# Reshaping a minibinder for a Parolsenella DUF192 protein

Our target was a DUF192 domain-containing protein from Parolsenella: MRRVGGGGCERWARIEFDADAGLGRWGMRALVVTGFWGRLRGLLGTSRDDERAVPLLLVGCPSVHTLGMRYQLDVVLVDEGGLVLGSWRELPAGRVVRCAGARHALERPSCGEPWPVVGDRVELRNMWHVMGARDGQDE

We started from this 65-residue minibinder: MTFKEELLNLSEEERDRVVKFLFDKASEYKTKEEIYDEVLDIFYVELEDEEEFEKFKKAAEKYVQ

Predicted complex (target, then binder):
């Protein structure tokens, strides 16, 4: 298993929601981002094949931008309880989206997997930390 | 603290660093003029305060004159 980003304790959350039309429960993992610079950066500076091009959960971030992105993003904005207030697929570069009442943002490199829509409720579960390459970040 | 709240609390120096960061990271893929437009759009949407928006706009103008 390979780490993106460089050394440190990474937190991952499991994002779950009910797939439409009784398809059952769907889930994904997202890297939890709480720092100011991380939320500003998002996936900027990655290519689609980059190990760092993974889904992100931007905590306390009610908006998403696609500045300088080289690929499209799927985005949802949720309130504190996980209610989806805004949902976009294949959002092109150079855009910014925001919803009144949003508390968190989930974004991923666009793909064909299920994605929540407005009105869905997603469940957010913090799962685990990656132990490896964190020697320089426990300052 | 929310991302917006942190943006509103930045000093002038910190604001300059934020803008520089965005230009540096996007410069591999876009011209300075394209980045400028997108940076302004980001801050226009993020900030609901015209005075605060103008501070970021001034910082960004350094890159496109």

Let's look at the site. A target helix presented F36, W37, L40 and the positively charged R39 and R41. Nearby loops supplied G60 to S63, H65, L67, G94, V96 and R98. The binder's first two helices met the target helix, while its third lay against the loops.

Every structure and outcome you will see came from computation, not measurement. Each design was made from, and compared with, the best so far, which I'll call the incumbent. Substitutions always refer to the binder.

## Design 1

Relative to the incumbent, E6->V/I42->Q made the predicted interaction much weaker. Binder E6 had touched target F36 and formed a salt bridge with R39, while binder I42 had rested on target H65 and L67. The variant could not be placed reliably, but losing a charge pair and making a hydrophobic contact polar could each have hurt.

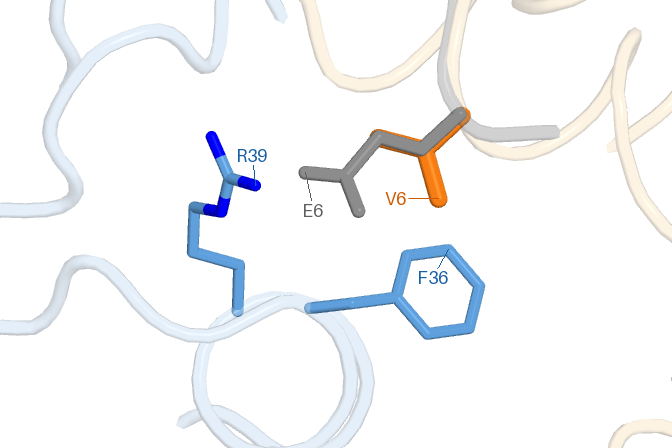
E6->V, overlaid on the earlier pose near target F36 and R39, with the old side chain gray, the new one orange and target residues blue. These views use one predicted model apiece and draw its polar contacts as dashes; the text goes by what most predictions agree on, which may be fewer bonds.

## Design 2

With F21->L/E38->Q, the binder was expected to bind about as tightly, and the incumbent stayed. Leucine kept the phenylalanine's contacts with target W37 and L40 but no longer reached R41. Glutamine, like glutamate, lay against target L67 and G94. A new salt bridge between binder E28 and target R70 may have offset the loss.

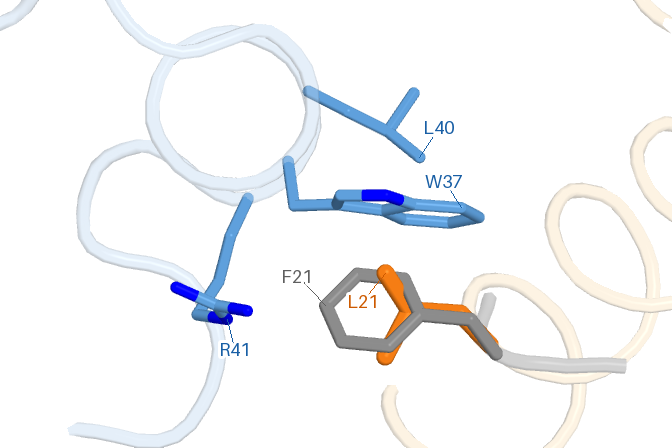
F21->L beside target W37, L40 and R41.

## Design 3

The F3->D/F21->Y variant was expected to bind more weakly, and its pose was uncertain. Binder F3 had nestled among target F36, R39, L40 and C61, with its backbone hydrogen-bonded to G60. A small, charged aspartate was probably a poor replacement there, though the added hydroxyl at binder position 21, near target W37, L40 and R41, could also have mattered.

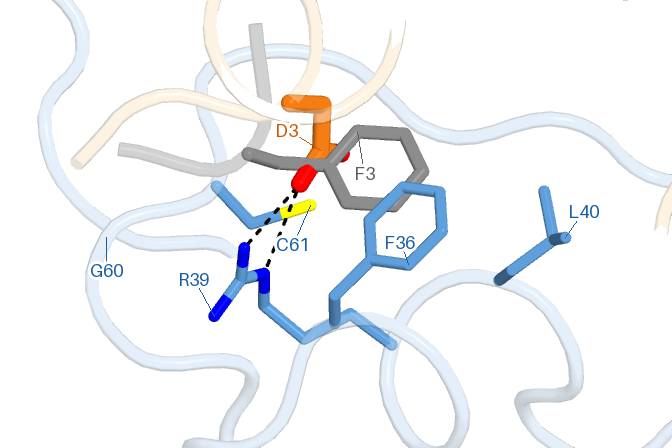
F3->D with target F36, R39, L40, G60 and C61.

## Design 4

The predicted grip of the F3->A/E46->Q variant loosened sharply, leaving no dependable pose. Alanine removed the ring that had lain against target F36 and its neighbors. Glutamine removed the charge from binder E46, which had hydrogen-bonded to target S63. Since glutamine can still form hydrogen bonds, the missing ring seemed the likelier cause.

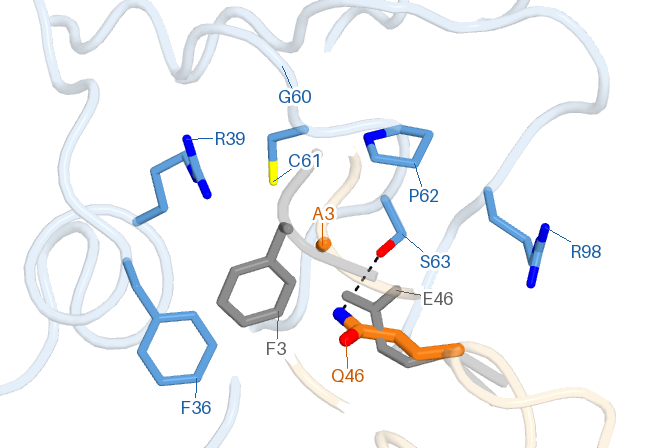
F3->A/E46->Q among target F36, R39, G60, C61, P62, S63 and R98.

## Design 5

E6->L/K30->R/V39->P was a much weaker binder in the predictions, with no trustworthy placement. Leucine could not preserve the salt bridge to target R39, while arginine altered a loop contact with target G68. Binder V39 had only grazed target L67, but proline there could have disrupted the third helix.

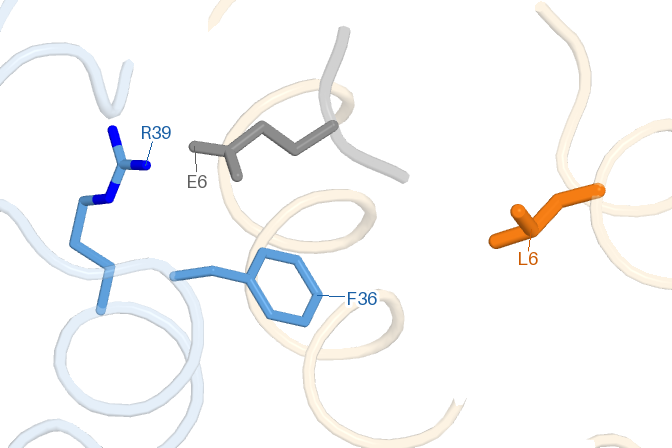
E6->L, overlaid on the earlier pose near target F36 and R39.

## Design 6

K4->M/F21->I made the modelled interaction weaker. Binder K4 had sat near target R98, so methionine should have relieved some repulsion. Isoleucine, however, replaced a broad ring against target W37, L40 and R41 with a branched side chain less suited to helices. Without a reliable pose, that explanation remained tentative.

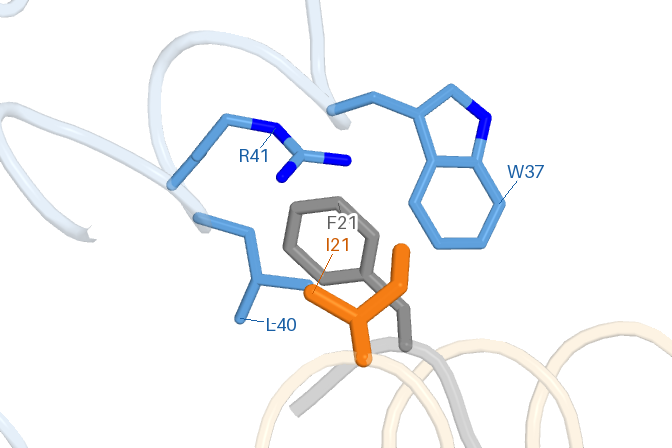
F21->I next to target W37, L40 and R41.

## Design 7

With F21->L/D41->Y/V45->M, the binder was expected to bind far less tightly, and its position was unresolved. Leucine at 21 had been tolerated in design 2, so suspicion fell on the others. Binder D41 had brushed target V96, and binder V45 had touched target V96 and R98. Larger replacements may have crowded that surface.

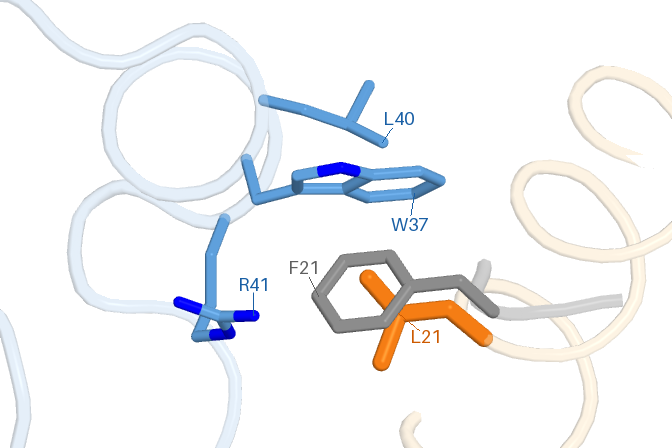
F21->L facing target W37, L40 and R41.

## Design 8

The V18->A/E38->I/E48->Q variant was expected to bind far more tightly, and it became the incumbent. Alanine kept target F36 and W37 but gave up L40. Isoleucine met target L67 and G94 as glutamate had, plausibly suiting that nonpolar patch better. Glutamine lost the salt bridge to target R98.

The neighbors shifted too. Binder F21 traded target W37 for L44, binder K30 gained target L67 as binder L22 lost it, and binder E46 reached target P62. No single substitution could be credited.

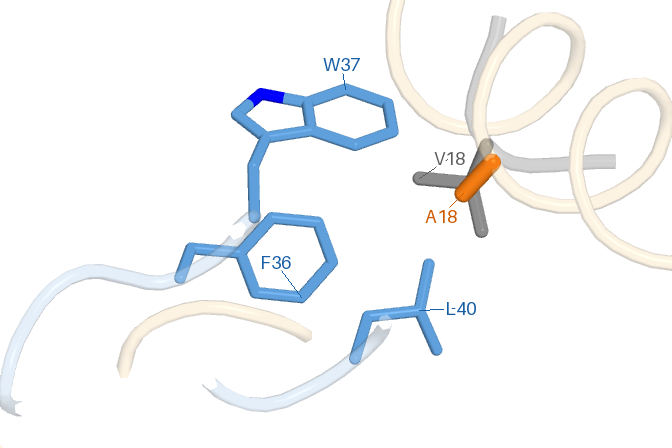
V18->A against target F36, W37 and L40.

## Design 9

The modelled grip of F3->R/Y29->Q/I38->T loosened greatly. Arginine touched target F36 and P62, but lost L40, C61 and the G60 hydrogen bond, and put positive charge beside R39. Binder M1 also lost its backbone hydrogen bond to target R39. Threonine kept target L67 but lost G94. Glutamine exchanged target R70 for a hydrogen bond to the M69 backbone, apparently too little compensation.

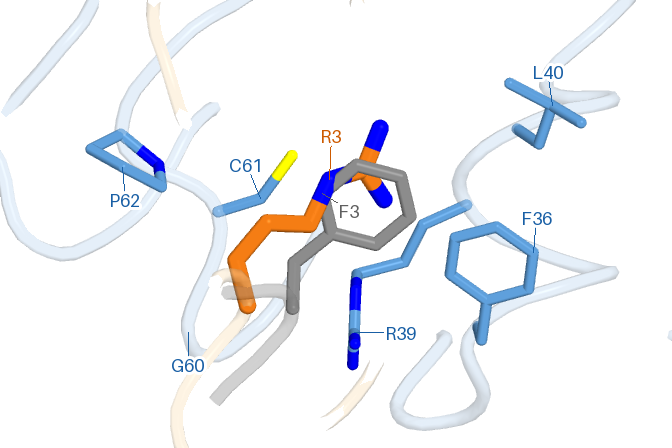
F3->R amid target F36, R39, L40, G60, C61 and P62.

## Design 10

E6->D/K25->E was predicted to be a stronger binder and took over as incumbent. Aspartate preserved the contact with target F36 and the salt bridge to R39, while glutamate lay against target L44 as lysine had. These unchanged contacts did not explain the gain. Perhaps a more negative binder suited this arginine-rich site.

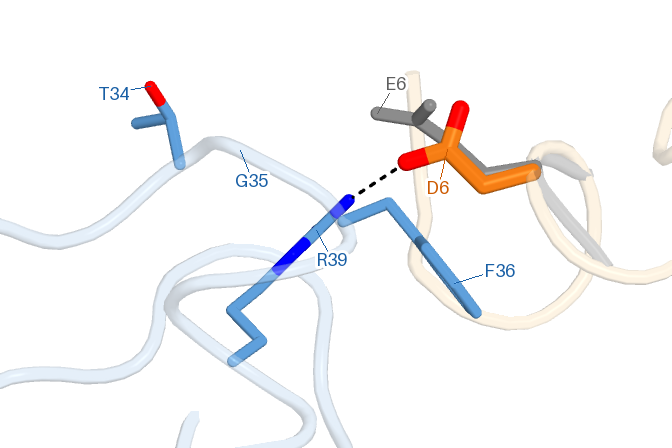
E6->D near target T34, G35, F36 and R39.

## Design 11

D6->N/L22->F made the predicted interaction much weaker, with no convincing pose. Asparagine resembles aspartate in shape but lacks the charge that had paired with target R39. Phenylalanine added bulk where binder L22 had met target L40. Either change could have been responsible.

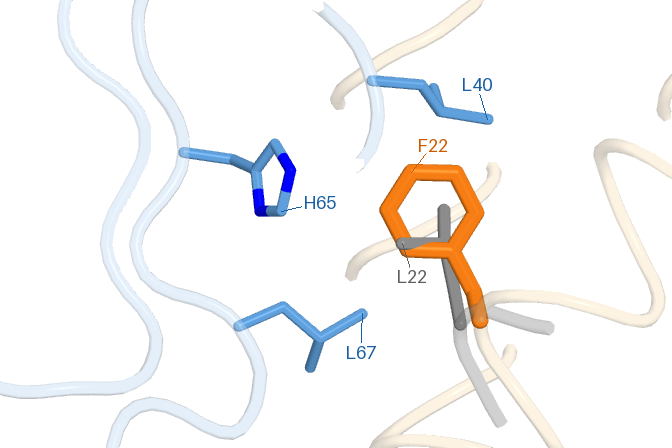
L22->F beside target L40, H65 and L67.

## Design 12

With L7->F/I42->M, the binder was expected to bind far less tightly. Phenylalanine still touched target F36. Methionine kept target H65 but exchanged L67 for V96. Elsewhere, binder L22 regained target L67, while binder K30 lost it and binder D41 lost target V96. Compact isoleucine may simply have fitted these loops better.

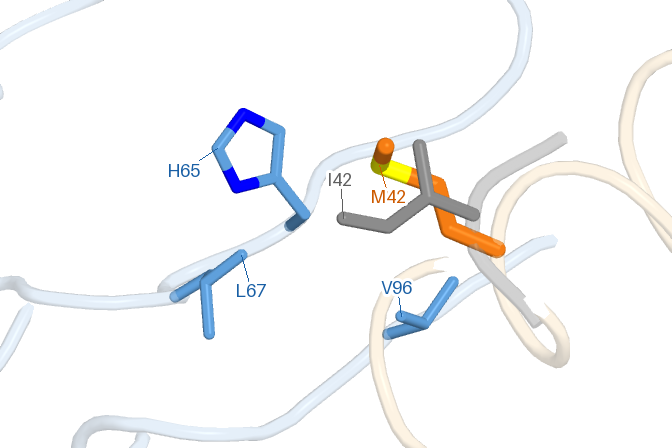
I42->M with target H65, L67 and V96.

## Design 13

The L7->F/A18->L/L22->Y variant was expected to bind much more weakly and could not be placed with confidence. All three side chains grew: binder position 7 at target F36, position 18 at F36 and W37, and position 22 at L40. Crowding against the target helix was a plausible reason.

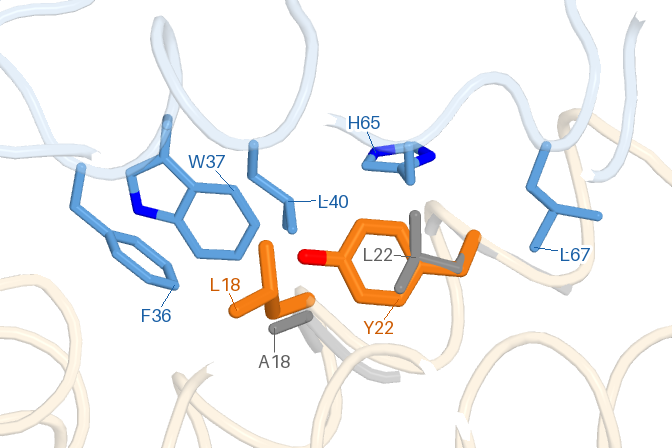
A18->L/L22->Y, overlaid on the earlier pose near target F36, W37, L40, H65 and L67.

## Design 14

The computed grip of A26->R/I38->H loosened substantially. Binder A26 had touched target L67, whereas arginine found no steady partner. Histidine retained target L67 and G94, but offered a more polar surface. Binder K30 and D41 lost target L67 and V96, respectively. This patch seemed to prefer compact, nonpolar partners.

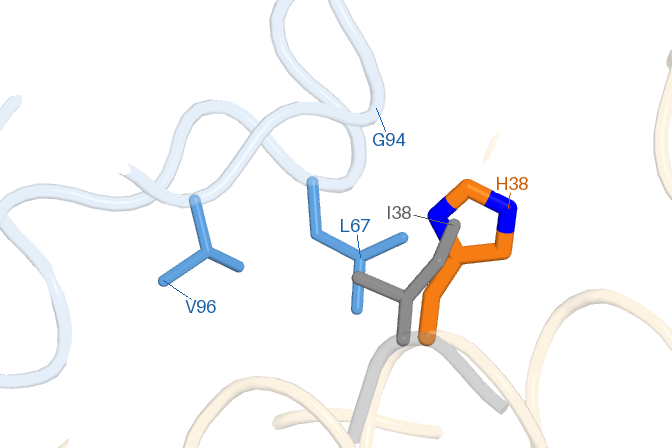
I38->H beside target L67, G94 and V96.

## Design 15

F21->Y/E46->H was a stronger binder in the predictions and became the incumbent. Tyrosine kept target R41 and L44 but released L40, which binder F43 now touched. Histidine stayed against target P62 without the hydrogen bond to S63. Better packing may have outweighed that loss. Tyrosine's presence here also pointed toward F3->D as the problem in design 3, although the backgrounds differed.

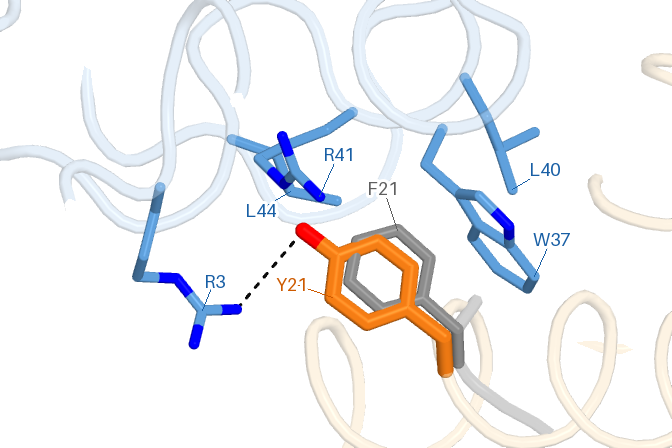
F21->Y among target R3, W37, L40, R41 and L44.

## Design 16

F3->L/Y29->F made the predicted interaction much weaker. Leucine kept target F36 and R39 but lost L40, C61 and the backbone hydrogen bond to G60. Phenylalanine at 29 touched target G68 just as tyrosine had. The lost contacts suggested that hydrophobicity alone was insufficient at position 3.

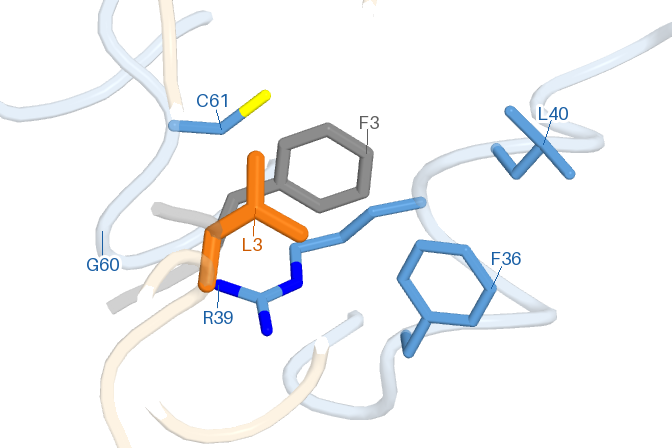
F3->L with target F36, R39, L40, G60 and C61.

## What the predictions favored

That left design 15 as the overall best: MTFKEDLLNLSEEERDRAVKYLFDEASEYKTKEEIYDIVLDIFYVHLQDEEEFEKFKKAAEKYVQ

It carried E6->D/V18->A/F21->Y/K25->E/E38->I/E46->H/E48->Q, had a confidently modelled interface, and was predicted to bind far more tightly than the starting design.

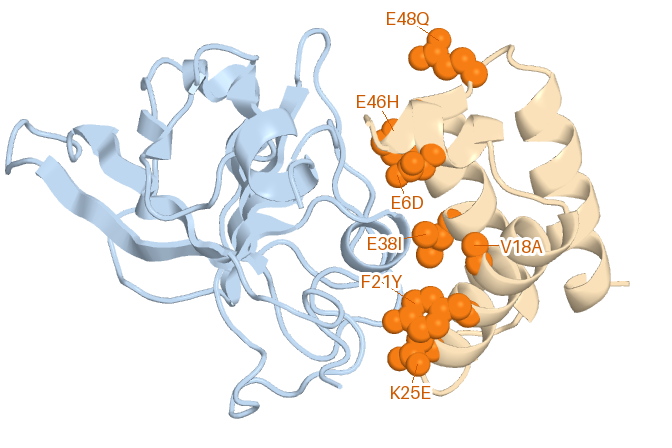
The final complex, with the target pale blue, the binder pale orange and side chains that differ from the start as orange spheres.

So what did this target want? Substitutions always came in groups, so these preferences are inferences. At the target helix, the predictions favored phenylalanine at binder position 3, spanning target F36, R39, L40 and C61, and an acidic residue at 6 to pair with target R39. They favored leucines at binder positions 7 and 22, alanine at 18, tyrosine at 21 against target R41 and L44, and glutamate at 25.

Along the loops, they favored compact, nonpolar binder residues: A26, I38 and I42 around target L67, and V45 against target V96 and R98. Histidine at binder position 46 sat well against target P62, while the salt bridge from position 48 appeared dispensable.

The predictions argued against replacing binder F3, neutralizing position 6, introducing helical proline, or adding bulk at 7, 18, 22, 26 or 45. Above all, they favored a close fit to the target's hydrophobic patches, with a negative charge kept beside its R39.